User: An arginine borders a hydrophobic patch on my target, a Nedd8-like protein from Pezizomycotina. How does this 71-residue minibinder meet it?

Target: MQIKVRTLTGKEIELDIEPDTKVAHIKEKVEEKEGIPPVQQRLIFGGKQMVDDKTATDYQLEGGATLHLVLALRGGRW

Starting binder: SPPIENMSEEDRFNYELLLALLKIFMENEDDPEDLYETLMRYADIIERRSPALRERIREIKERAERIYRAQ

In silico complex, binder last:
């Protein structure tokens, strides 16, 4: 299925994923296109922050879904 | 502040993002310190870019501050 990841600047990144694709892998695909390390990425859908070990199915993602990309200040180390 | 249905698409996108960040912070689903700092930083950036959202953003920041101080 095809989804979009939208940044603060309004840029949209199109990704092709499977229902069993993990959120961590979605972040890797974003890194491939934008150069942003996954540890700095927060993906938000349906008012929820997406967790790395969950899948597209766990968040009920469907084709045409738009995720918000938010950059974490510290990459989660603090 | 204009009604939500009269906002530009960019302002609506940014306002909805701030509301989502506030909700996530209130639910404490992850790192609450990083979420609070992220919310406040994004709110400041968006306020500078979208003066029409200033009052709505101030309300979000005040609510986040009250919740953060109560922890």
């Amino acid at each position: 299925m095809q989804i979009k990841v939208r940044t603060l600047t309004g840029k949209e990144i199109e990704l092709d994923i499977e229902p069993d694709t993990k959120v961590a892998h979605i972040k890797e695909k974003v890194e491939e296109k934008e150069g942003i390390p996954p540890v700095q990425q927060r993906l938000i859908f349906g008012g929820k922050q997406m967790v790395d070990d969950k899948t597209a199915t766990d968040y009920q993602l469907e084709g045409g879904a738009t995720l918000h990309l938010v950059l974490a200040l510290r990459g989660g180390r603090w | 502040s204009p009604p939500i249905e009269n906002m530009s698409e960019e302002d609506r996108f940014n306002y909805e993002l701030l509301l989502a960040l506030l909700k996530i912070f209130m639910e404490n689903e992850d790192d609450p310190e990083d979420l609070y700092e992220t919310l406040m930083r994004y709110a400041d950036i968006i306020e500078r870019r979208s003066p029409a959202l200033r009052e709505r953003i101030r309300e979000i920041k005040e609510r986040a501050e009250r919740i953060y101080r109560a922890q």

Expert: Every structure and binding outcome here comes from computer models of the complex, not from measurement. Binder helices 1 and 2 cover target L8, I44 and V70, while binder D30 and D34 form salt bridges with that arginine, R42.

User: What does D44N do to the binder?

Expert: D44, in helix 2, makes no lasting target contact. The mutant ranks about level with the start, which stays in place. N44 makes no lasting contact either.

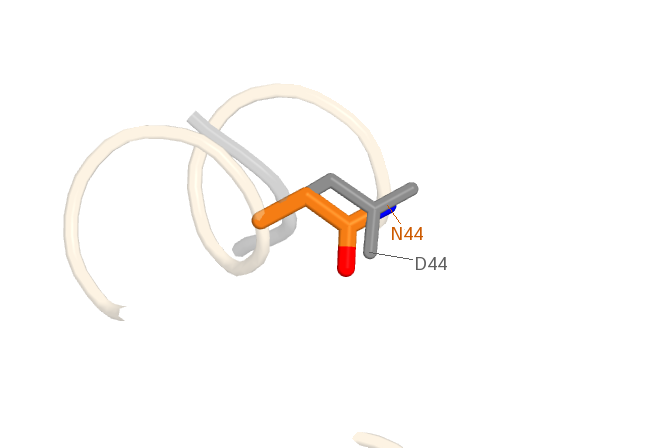
D44N, with no target residue near enough to draw; close-ups show old side chains gray, new ones orange and target residues blue. Throughout, dashed lines are the polar contacts of just the one model drawn; a bond that most other predictions lack is treated as absent in the text.

User: And L21Y?

Expert: L21, in helix 1, rests against target I44 and V70. The predicted loss is large, and the binder cannot be placed reliably. Tyrosine may be too bulky or polar for this hydrophobic spot.

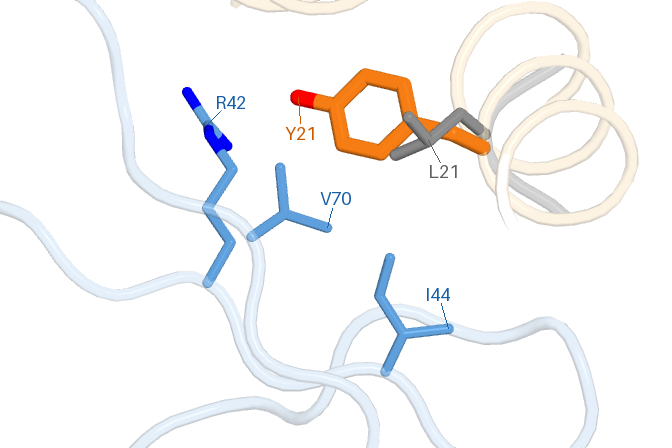
L21Y beside target R42, I44 and V70.

User: What about L21K together with F13L?

Expert: Along with L21, this replaces F13, which lies on target R6, T7 and H68. It scores far below the start, with no dependable binding geometry. Burying lysine's charge is a plausible cause, though losing the ring could contribute.

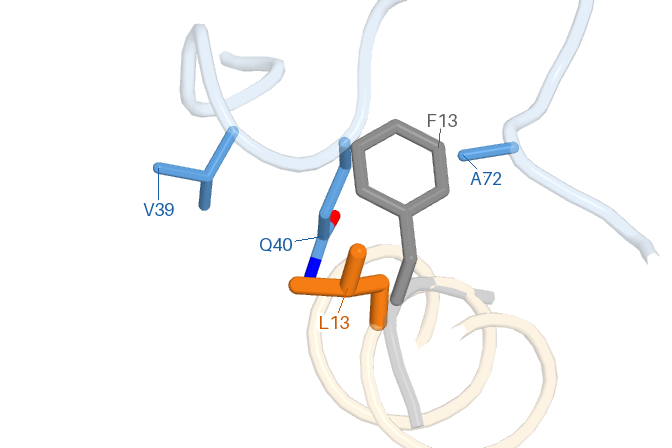
F13L with target V39, Q40 and A72, the old binder overlaid on the new pose.

User: How do L17Y, D30G and I45V fare together?

Expert: L17 touches target H68 and V70, loop residue D30 pairs with target R42 and hydrogen-bonds to Q49, and I45 meets target L8. Computed binding goes down sharply. The binder's placement is uncertain, and no single change can be blamed.

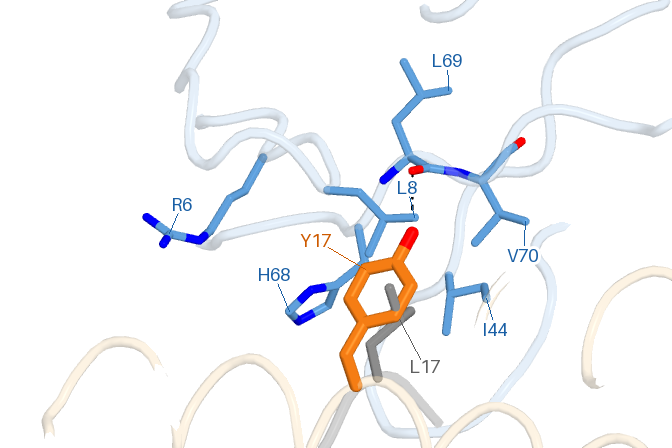
L17Y among target R6, L8, I44, H68 and V70.

User: What happens with D34Y?

Expert: D34, in helix 2, forms a salt bridge with target R42. This mutant ranks far worse than the start. No trustworthy pose emerges, so perhaps tyrosine gives up the charge pair without finding a good fit.

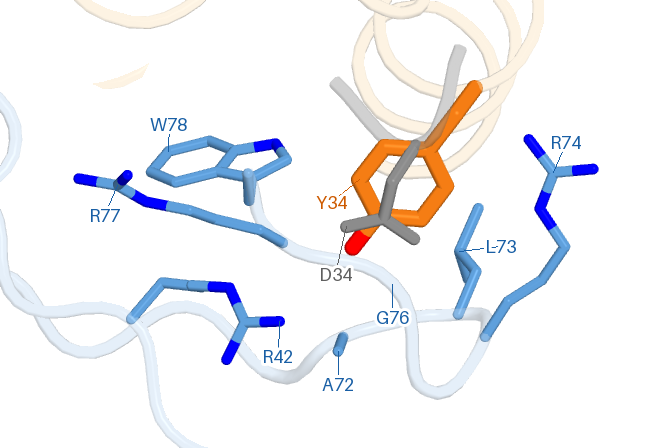
D34Y near target R42, A72, L73, R74 and W78.

User: And D34Y with T38I?

Expert: T38, a helical turn along, only brushes target V70 through L73. The pair scores below the start, again without a reliable pose. The loss is smaller than with D34Y alone, suggesting that isoleucine helps.

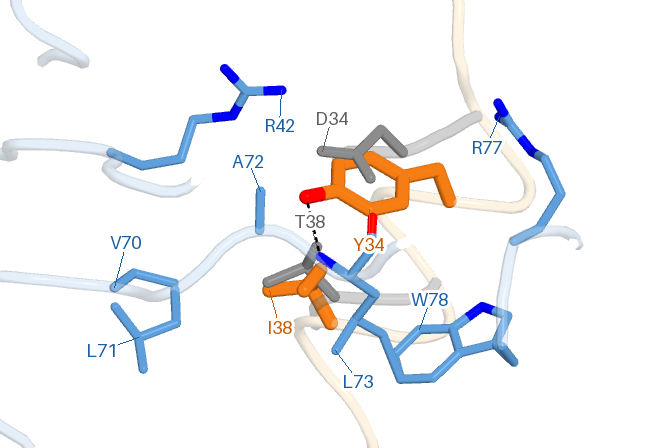
D34Y and T38I near target R42 and V70 through L73.

User: What about A20S, D34E and T38I?

Expert: A20, in helix 1, grazes target I44 and G47, while D34 has its salt bridge and T38 its light contacts. This is a predicted gain, and becomes the best design so far.

S20 still only grazes its neighbors. E34 keeps the bridge to target R42 and adds a hydrogen bond to the L73 backbone, while I38 packs against both residues. Binder L21 loses target V70, and binder L35 loses target R42. Longer reach at 34 and more hydrophobic surface at 38 probably outweigh those losses, but the changes cannot be credited separately.

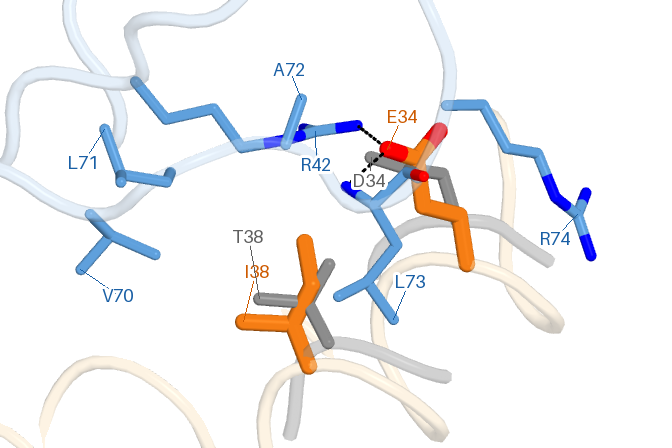
D34E and T38I with target R42 and V70 through R74.

User: On that design, what does E10Q do?

Expert: E10, in helix 1, makes only faint contact with target R6. Computed binding goes up, and the change is kept. Q10 hydrogen-bonds to target R6 and the backbone of T7 and L8. Binder E9 gains a salt bridge to target R6, and binder N14 now packs against target L8 and bonds to its backbone. Unlike a carboxylate, an amide both donates and accepts hydrogen bonds, which likely suits this exposed backbone.

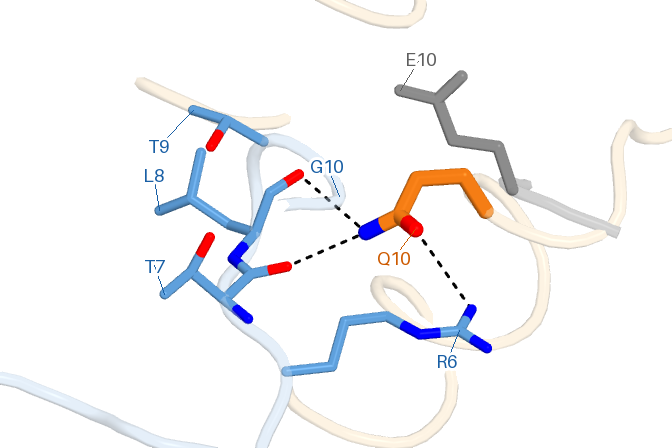
E10Q beside target R6 through G10.

User: And Q10M?

Expert: Q10 holds those bonds to target R6, T7 and L8. The mutant scores far below the best design so far. M10 merely skims R6, and the new contacts of binder E9 and N14 vanish. Methionine is similar in size, so the amide appears to be what matters.

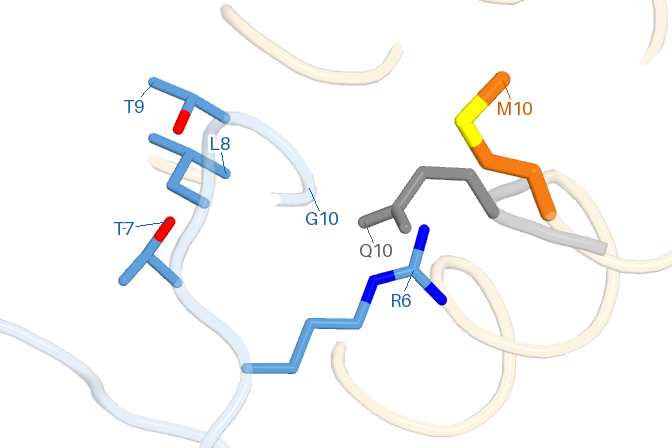
Q10M beside target R6 through G10.

User: How does R41F fare?

Expert: R41, in helix 2, leans on target L73. The result is a large predicted loss. F41 still touches L73, and binder I46 regains a contact with target L8, but Q10 loses its bond to target T7 and N14 lets go of L8. The local contacts do not explain this distant effect.

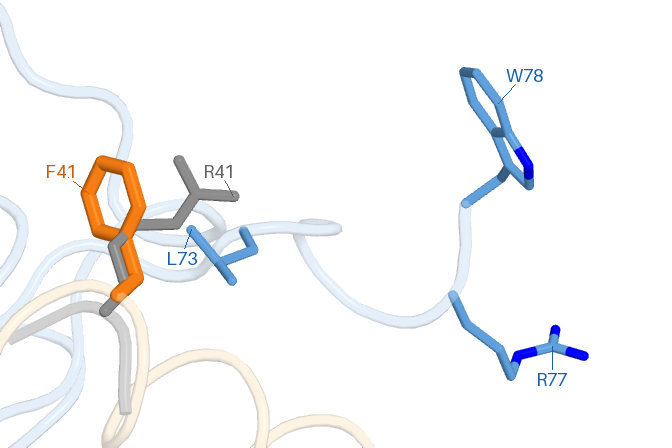
R41F with target L73, R77 and W78.

User: What about R49Y?

Expert: R49, further along helix 2, lies against target T9. The mutant ranks worse. Y49 has no stable partner, and the bonds from binder Q10 and N14 to the target backbone disappear. Arginine may help seat the target loop carrying L8 and T9.

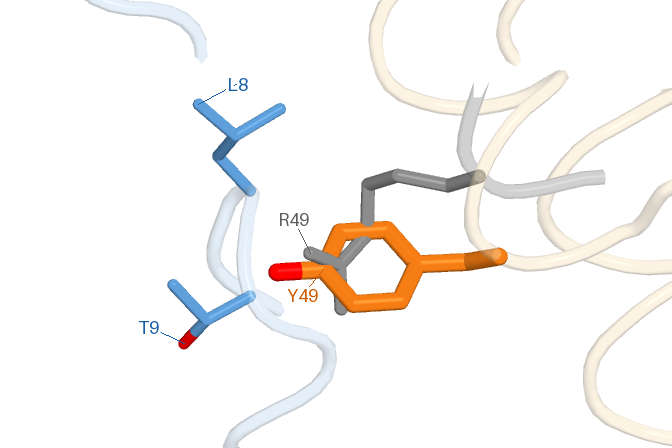
R49Y near target L8 and T9.

User: And N14F, E16D and E33W together?

Expert: N14 holds target L8, E16 brushes target H68, and E33 has no regular partner. Computed binding goes down. D16 hydrogen-bonds to H68, W33 meets target R74, and binder K23 and I46 gain packing. However, F14 hardly reaches L8, Q10 loses its backbone bonds, and binder D31 loses a salt bridge to R74. Removing the N14 amide is a likely cause, though it is not isolated.

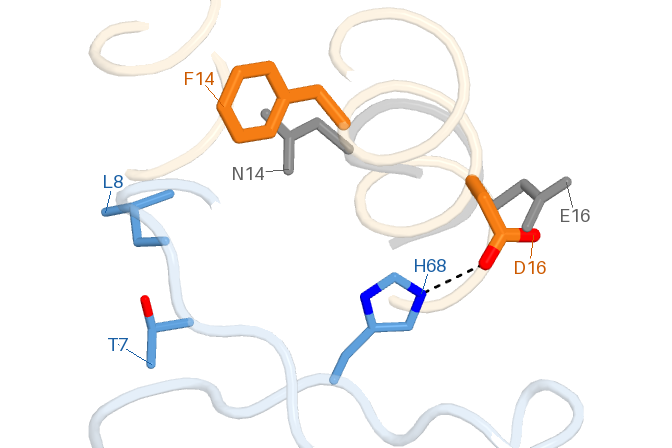
N14F and E16D with target T7, L8 and H68.

User: What does E33R do alone?

Expert: E33, in helix 2, has no persistent target contact. The mutant ranks far worse. R33 finds no partner either, and binder Q10 and N14 lose their bonds to the target backbone. Repulsion from nearby target R74 is possible, but direct contacts offer no explanation.

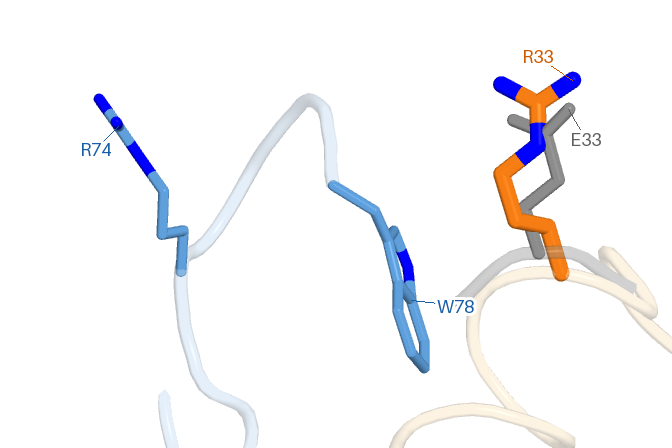
E33R near target R74 and W78.

User: How about P2I with R49E?

Expert: P2, in a loop, has no lasting target contact, while R49 rests on target T9. The predicted loss is large. I2 stays unengaged, and E49 only grazes target L8. Binder I46 gains contact with L8, but the Q10 and N14 backbone bonds go again. The resemblance to R49Y points toward position 49, without clearing P2I.

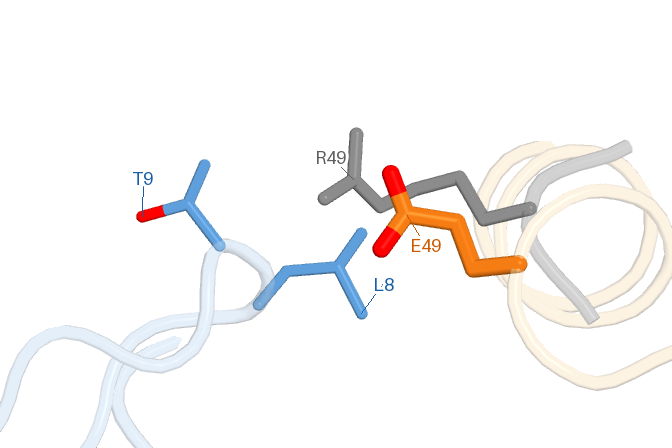
R49E near target L8 and T9.

User: And E16D with E34F?

Expert: E16 lightly touches target H68, and E34 now bridges to target R42 and rests on R74. This mutant scores above the best design so far and replaces it. D16 hydrogen-bonds to H68, and F34 packs against target R42, A72, L73 and R74, though binder I38 loses L73.

Broad ring packing may make up for the salt bridge. Tyrosine fared poorly here, perhaps because of its hydroxyl or the different surrounding sequence, so aromatics are not interchangeable. The gain could also come from D16.

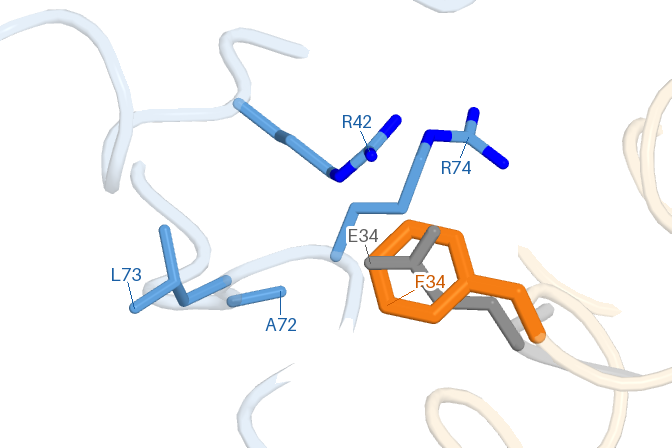
E34F with target R42, A72, L73 and R74.

User: What about M7F, M26R and D44N?

Expert: M7 in a loop, M26 in helix 1 and D44 all lack stable target contacts. Computed binding goes down steeply. The replacements make none either, yet binder Q10 loses its bond to target T7, and binder N14 and R49 lose their packing on target L8 and T9. D44N was neutral in the starting design, so an indirect effect of the methionine changes seems more likely.

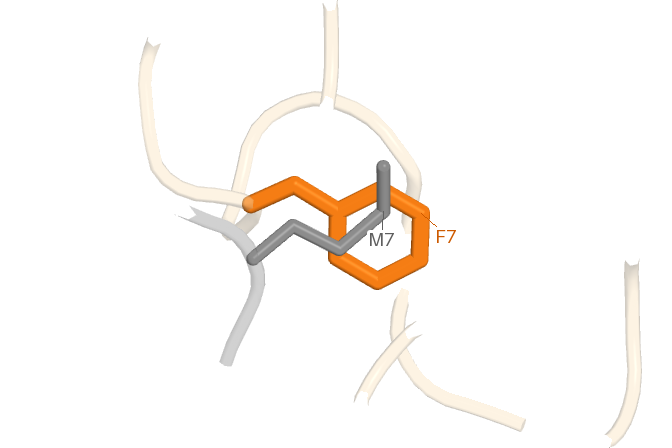
M7F, with no target residue near enough to draw.

User: Which design is best overall, and what does this target want?

Expert: The best carries E10Q, E16D, A20S, D34F and T38I. It ranks far better than the start, with a confidently predicted interface.

Its sequence: SPPIENMSEQDRFNYDLLLSLLKIFMENEDDPEFLYEILMRYADIIERRSPALRERIREIKERAERIYRAQ

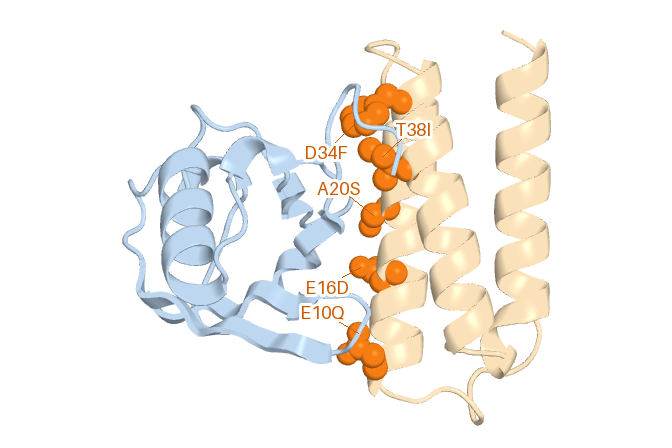
The whole final complex, target pale blue and binder pale orange, with side chains that differ from the start as orange spheres.

The predictions favor a hydrophobic center, with binder F13, L17, L21, I24, Y42 and I45 covering the patch around target L8, I44, H68 and V70. At one edge, they favor amides at binder 10 and 14 for the target backbone at T7 and L8, with E9 pairing with target R6 and R49 resting on target T9. Binder D16 offers a short hydrogen-bond acceptor to target H68. At the other edge, hydrophobic F34 and I38 cover target R42 and A72, D31 pairs with target R74, and R41 lies on target W78.

They disfavor tyrosine or lysine at binder 21, tyrosine at 34, arginine at 33, and the replacements tried for Q10, N14, R41 and R49, although some were seen only in combination. Even positions without target contacts can cost predicted binding when changed.